Researcher: The target is a DUF2188 domain-containing protein from Rhodospirillaceae: MSRNSTNPIFWVSPHFDEWQVQTDGTDRPEALFDAKEDAVEWACRVAQHRSPGIVRVVDYHGNITSQFFFADMAGDQDRRPAA

The starting binder is an antibody Fv: VH: QVQLVQSGAEVKKPGSSVKVSCKASGGISEYLVISWVRQAPGQGLEWMGGIEPVLDEANYAQKFQGRVTITADESTSTAYMELSSLRSEDTAVYYCARGLRGGWKRNHLHIWGQGTMVTVSS VL: DIQMTQSPSTLSASVGDRVTITCRASQSISKYLAWYQQKPGKAPKLLIYKASTLQSGVPSRFSGSGSGTEFTLTISSLQPDDFATYYCQQYNSLPPTFGGGTKVEIK

Predicted starting complex, target first:
């Protein structure tokens, strides 16, 4: 019998004139950033370190613009962005 | 709000080591850098190093490389700074401090501990 | 390492005075400069970050300006609570480095 677990999701989203990274299901940012690129790079490093995990990037309108999947070294084919 | 509470004052002999603790009242964030800054009596502030717990990544100022070790224990919400081979010049107040940014880039210090006086004398 | 030169080292002023403290970086730090206030026996307290952004709870008589290599902290009307030592800090690059401090004393 297999067990299902939800991969942690790191949300990268605008926060006023900054960017934030939040773990799914939390009401506080894990970290803040001045630039989107820094937030995305950091979230991906954390998600890779903590694999498996997902990074989702959201625009100012709430739409997902990028998504990155990080899997255990033994289990996955590729890591690449998805829209 | 998060408070950083440090261990008490220490008196040490030259050549020994000291380990100062920094406990976060709201839990130590695995995602945020904890830095250590010292201030010798009547002197300015000097960054020693810090740790980003989520990546198990520490950075040290060149001056302290090889003598300082910074660690974090998330289960006890505590960060530690250990300084070895103590000299009289290491007499100072040692502060822990934390920002709100992820990573090391462009990360200012927001919340400070109360400081720990370390006196190195014979 | 980026050197931070802070001036003056000591400043005598009276309640109600406008106080200006300057900080110069040895190379550009963009806007990544913080100002701290420290009273004897206490930890530093963040006043301003990103050169001009006032930390929550800090009185509006404090203001910061500058970018690149030249920065200022201004207290528009000095109050008794403002007699302290002030430090600038660059946090653009590792290692973060502090200015030498400015002690603001009663005249």

Where do they meet?

Modeller: The site spans a target helix bearing Asp38, Trp42, Arg45, Val46, His49 and Arg50, neighbouring strands including Glu18 and Glu30 to Phe33, and loop residue Asp34. Binder residues are marked VH or VL and numbered sequentially along each chain; unmarked residues are the target's. All structures and binding effects here are computed, not measured.

Researcher: VH Tyr31 in CDR-H1 rests against Phe10, Glu30, Trp42 and Val46, while VH Gly102 in CDR-H3 grazes Ala31, Leu32, Phe33 and Trp42. Is VH Y31F with VH G102N likely to make the binder stickier?

Modeller: No, likely less sticky. VH Asn102 meets Ala31, Phe33 and Trp42, but VH Phe31 finds no lasting contact, and VH Leu100 loses its backbone hydrogen bond with Leu32. Either swap could be responsible.

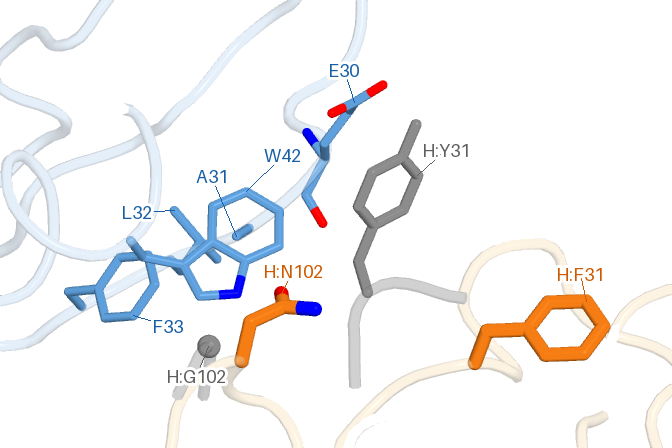
VH Y31F and VH G102N near Glu30, Ala31, Phe33 and Trp42, with the old binder laid onto the new pose, old side chains gray, new ones orange and target residues blue. In every panel, a dashed line is a polar contact in that particular model; the text counts only contacts that most of the models share.

Researcher: VH Gly103 in CDR-H3 only brushes Trp42. Is binding better after VH G103W, or not?

Modeller: It's predicted to be worse. The tryptophan lies against Phe33, Asp38, Glu41, Trp42 and Arg45, but VH Tyr31 leaves Phe10 and Val46, and VH Val54 leaves Arg50. Added bulk here may unseat the other loops.

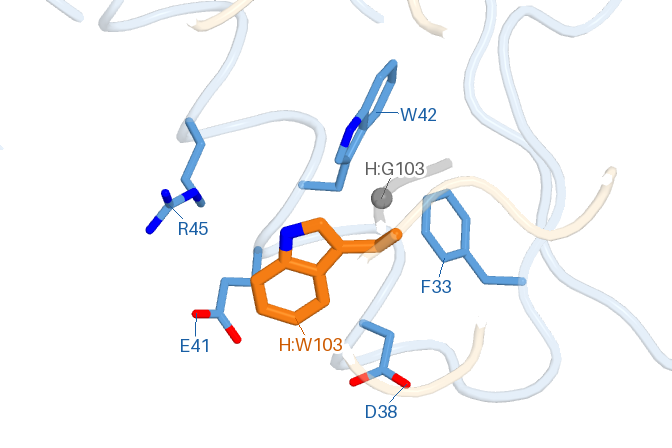
VH G103W with Phe33, Asp38, Glu41, Trp42 and Arg45.

Researcher: VH Glu57 in CDR-H2 forms a salt bridge with Arg45. Assume VH E57D is introduced. Is binding predicted to drop?

Modeller: No, it's predicted to stay about level. The shorter aspartate loses the bridge, suggesting that this pairing contributes little. The starting design remains the running best.

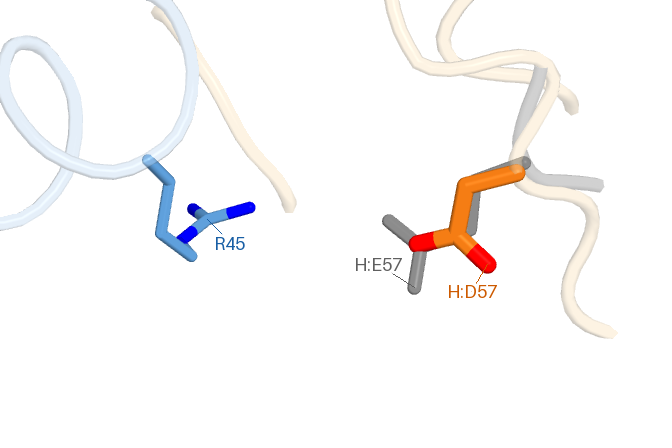
VH E57D with Arg45.

Researcher: VH Leu32 in CDR-H1 touches Ala31, and VL Tyr32 in CDR-L1 leans on Asp34 and hydrogen-bonds to it. Is VH L32R with VL Y32S a gain or a loss?

Modeller: A predicted loss. Neither new residue keeps a stable contact, and the binder shifts. VH Arg106 gains salt bridges with Glu18 and Asp34, but VH Tyr31 comes off Phe10 and Val46. The new charge pairs apparently cannot replace the original fit, though the swaps' effects can't be separated.

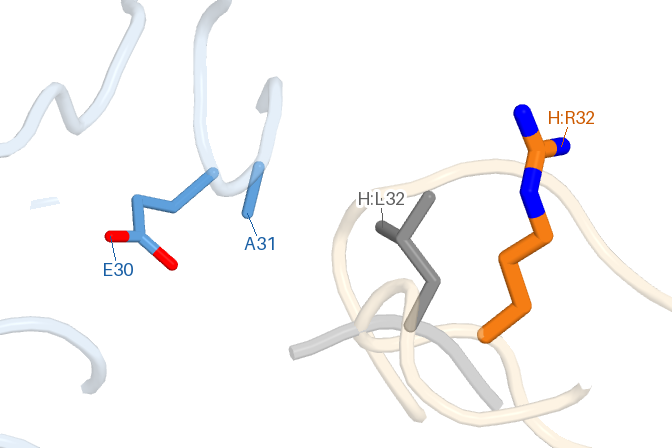
VH L32R with Glu30 and Ala31.

Researcher: Back to VH Gly102, lightly touching Ala31 through Phe33 and Trp42. Is VH G102P likely to make the binder stickier?

Modeller: No, likely less sticky. Proline settles against Ala31, Phe33 and Trp42, and salt bridges appear elsewhere, but VH Tyr31 loses Phe10 and Val46, and VH Leu32 loses Ala31. Glycine's small size or backbone freedom probably lets these loops fit together.

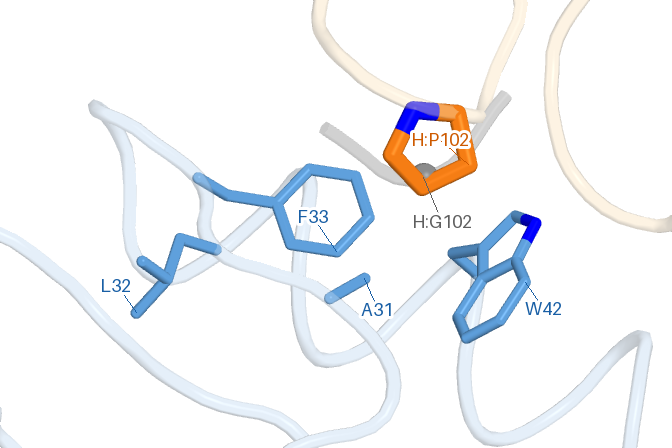
VH G102P with Ala31, Leu32, Phe33 and Trp42.

Researcher: VH Leu55 in CDR-H2 sits against Arg45 and His49. Is binding better after VH L55F, or not?

Modeller: Better, the prediction says, and this design becomes the running best. Phenylalanine keeps both contacts and reaches Val46, which VH Val54 gives up. VH Glu52 gains a salt bridge with Arg45, while VL Tyr32 loses its hydrogen bond to Asp34. The broad, nonpolar ring plausibly covers this helix face more fully than leucine.

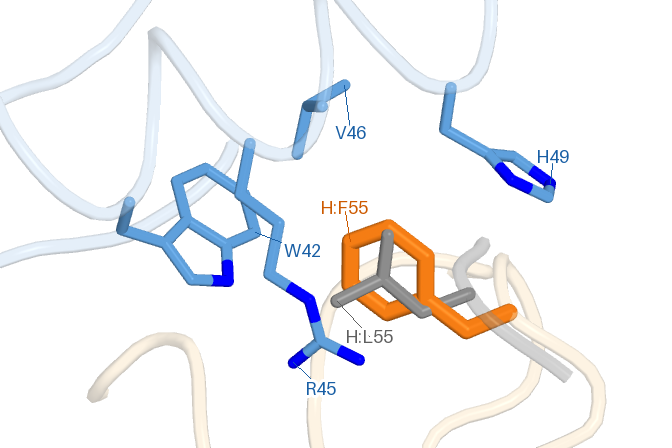
VH L55F with Trp42, Arg45, Val46 and His49.

Researcher: VH Tyr31 now contacts Glu30, Trp42 and Val46. VH Glu52 in CDR-H2 hydrogen-bonds to Trp42 and pairs with Arg45. Assume VH Y31D and VH E52Y are introduced. Is binding predicted to drop?

Modeller: Yes, predicted to drop. VH Asp31 touches Trp42 and pairs with Arg50, but lies close to the similarly negative Glu30. VH Tyr52 keeps the Trp42 hydrogen bond but loses the Arg45 bridge, and VH Leu100 lets go of Leu32. Repulsion and lost contacts could both contribute.

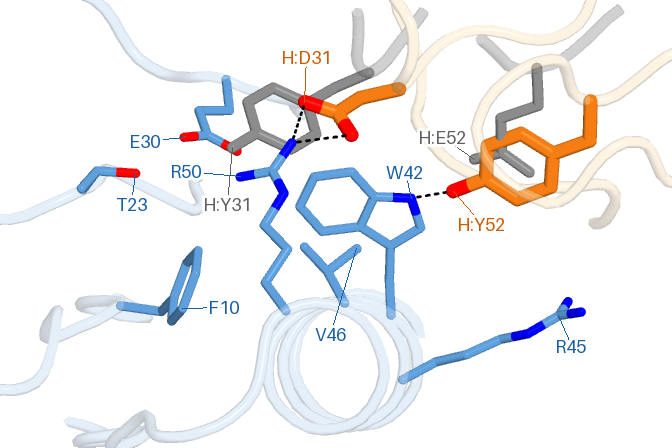
VH Y31D and VH E52Y with Glu30, Trp42, Arg45, Val46 and Arg50.

Researcher: VH Glu57 still pairs with Arg45. Is VH E57F a gain or a loss?

Modeller: A loss, as modelled. Phenylalanine finds no steady partner, and VH Leu100 loses its packing against Leu32. Aspartate also gives up the bridge without an evident penalty, so the cause may be bulk or the missing negative charge.

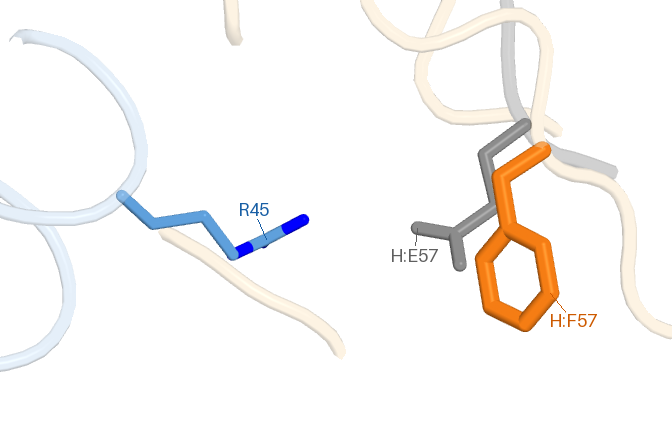
VH E57F with Arg45.

Researcher: VH Tyr31 lies against Glu30, Trp42 and Val46, and VH Gly102 skims the Ala31 strand and Trp42. Is VH Y31T with VH G102R likely to make the binder stickier?

Modeller: No, likely far less sticky. VH Arg102 hydrogen-bonds to Glu30's backbone and touches Ala31 and Trp42, but VH Thr31 holds nothing steadily. The pose moves and VH Leu100 releases Leu32. Removing a ring while crowding a tight spot may explain it.

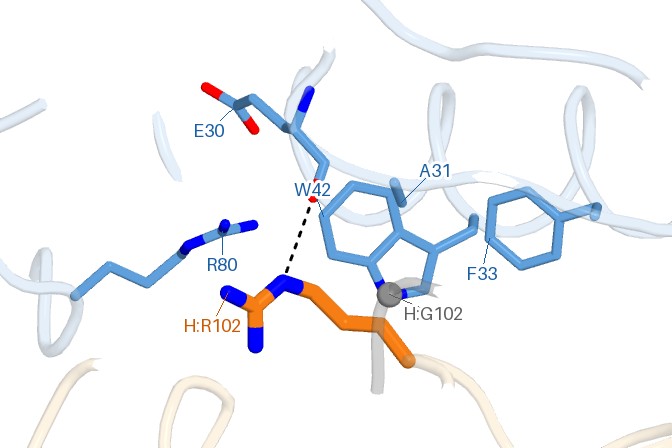
VH G102R with Glu30, Ala31, Phe33 and Trp42.

Researcher: VH Gly103 has only its faint contact with Trp42. Is binding better after VH G103M, or not?

Modeller: It's predicted to be far worse. Methionine reaches Phe33 and Asp38, and new polar contacts form nearby, while VH Glu52 loses its hydrogen bond to Trp42. Those contacts hardly explain so large a drop; the loop may depend on glycine's flexibility.

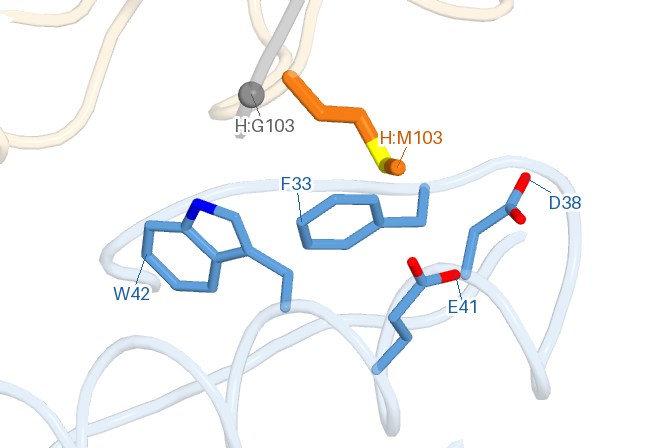
VH G103M with Phe33, Asp38, Glu41 and Trp42.

Researcher: VH Glu30 in CDR-H1 pairs with Arg50, and VH Phe55 covers Arg45, Val46 and His49. Assume VH E30S and VH F55Y are introduced. Is binding predicted to drop?

Modeller: Yes, predicted to drop. Serine loses the salt bridge, and tyrosine retains only Arg45. Its hydroxyl may suit the patch around Val46 poorly, but the lost charge pair could matter as well.

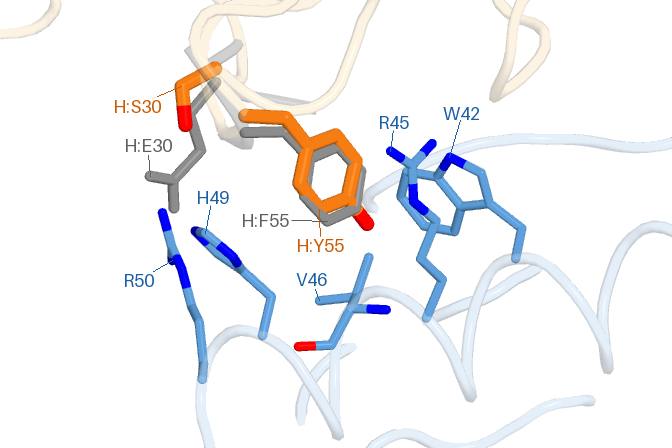
VH F55Y and VH E30S with Arg45, Val46, His49 and Arg50.

Researcher: With VH Phe55 on that same helix patch, is VH F55Q alone a gain or a loss?

Modeller: A computed loss. Glutamine keeps only Arg45, and the binder repositions. VH Ile28 picks up Phe10, Glu30 and Trp42, but hydrogen bonds from VH Glu52 to Trp42 and from VH Val54's backbone to His49 disappear. A nonpolar side chain seems to seat CDR-H2 better.

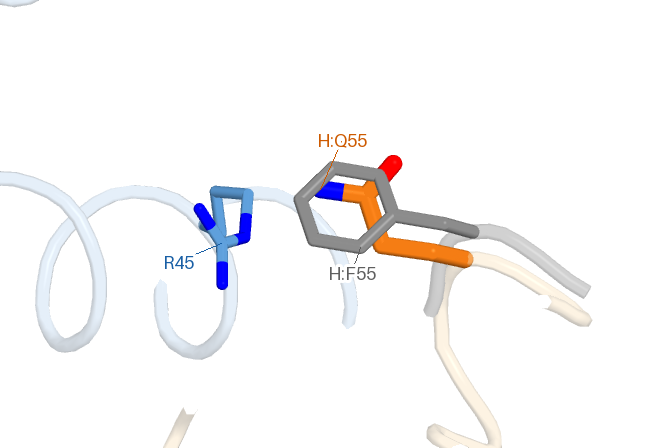
VH F55Q with Arg45, the old binder laid onto the new pose.

Researcher: In CDR-H3, VH Arg101 forms salt bridges with Glu18 and Asp34 and touches Leu32, while VH His110 has no regular target contact. Is VH R101S with VH H110E likely to make the binder stickier?

Modeller: Yes, likely stickier, so both swaps join the running best. VH Ser101 hydrogen-bonds to Leu32's backbone, while VH Glu110 has no stable partner on the target. VH Arg106 now pairs with Asp38, VL Lys31 pairs with Asp34, and VL Tyr32 regains its Asp34 hydrogen bond. The smaller serine may let other residues reach the acidic patch, but neither swap can take sole credit.

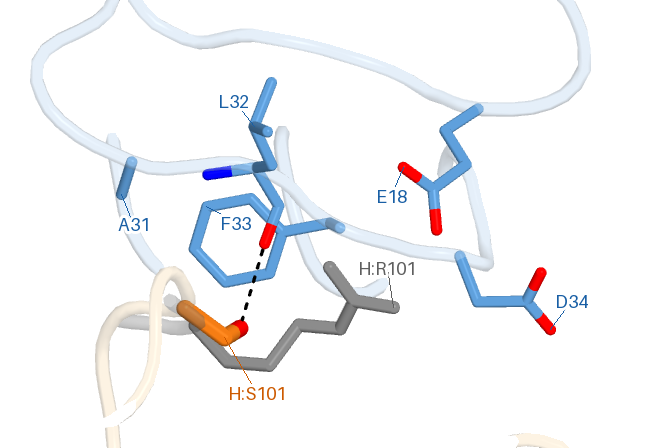
VH R101S with Glu18, Ala31, Leu32, Phe33 and Asp34.

Researcher: VH Ile28 in CDR-H1 has no persistent contact, and VH Gly103 grazes Trp42. Is binding better after VH I28T with VH G103W, or not?

Modeller: It's predicted to be far worse. The threonine just brushes Arg28, the tryptophan presses on Phe33, Glu41 and Trp42, and VH Ser29 gains hydrogen bonds to Glu30. These added contacts don't explain the decline.

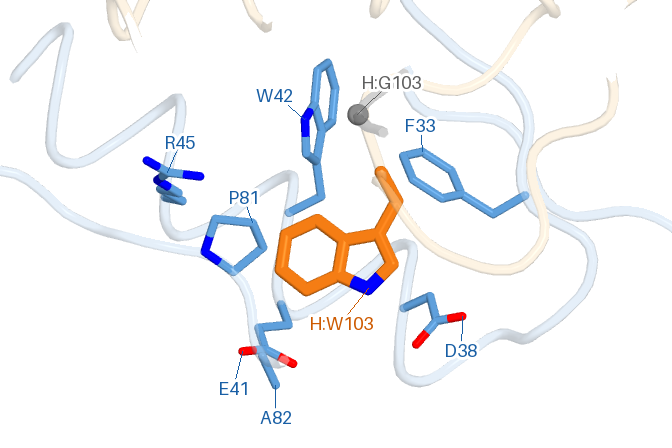
VH G103W with Phe33, Glu41, Trp42, Pro81 and Ala82.

Researcher: Assume VH G103W alone replaces that glycine beside Trp42 in the running best. Is binding predicted to drop?

Modeller: Yes, predicted to drop steeply. The ring again meets Phe33, Glu41 and Trp42. This swap is thus enough for a large penalty without VH I28T, perhaps through loop strain.

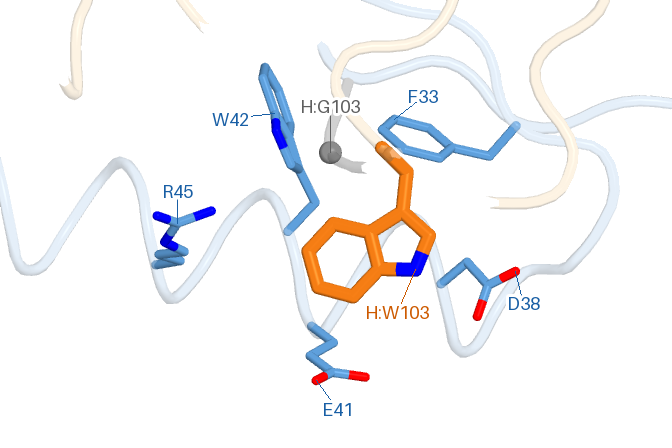
VH G103W with Phe33, Asp38, Glu41, Trp42 and Arg45.

Researcher: Which design is best overall?

Modeller: The one carrying VH L55F, VH R101S and VH H110E. It is predicted to bind far better than the start, with moderate confidence in the modelled interface: VH: QVQLVQSGAEVKKPGSSVKVSCKASGGISEYLVISWVRQAPGQGLEWMGGIEPVFDEANYAQKFQGRVTITADESTSTAYMELSSLRSEDTAVYYCARGLSGGWKRNHLEIWGQGTMVTVSS VL: DIQMTQSPSTLSASVGDRVTITCRASQSISKYLAWYQQKPGKAPKLLIYKASTLQSGVPSRFSGSGSGTEFTLTISSLQPDDFATYYCQQYNSLPPTFGGGTKVEIK

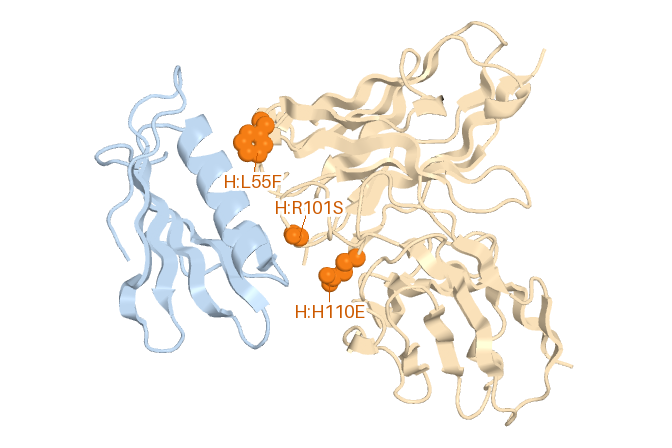
The whole final complex, target pale blue and binder pale orange, with side chains that differ from the start as orange spheres.

Researcher: What does this target want from a binder?

Modeller: Along the helix, the predictions favor rings flanked by acids: VH Phe55 over Arg45, Val46 and His49, VH Tyr31 against Trp42 and Val46, VH Glu30 paired with Arg50, and VH Glu52 engaging Trp42 and Arg45. Either acidic residue serves at VH position 57.

At the strand, they favor hydrogen bonds to Leu32's backbone from VH Leu100 and a small, polar VH Ser101, the latter seen only alongside VH Glu110. The acidic patch takes positive charges and a hydroxyl: VH Arg106 at Asp38, VL Lys31 and VL Tyr32 at Asp34, and VL Lys50 at Asp17, Glu18 and Asp34.

They disfavor a polar side chain at VH position 55, phenylalanine at VH position 57, and replacing VH Gly102 or VH Gly103. Larger residues at those glycines touch more of the target, yet every such design is predicted to bind worse.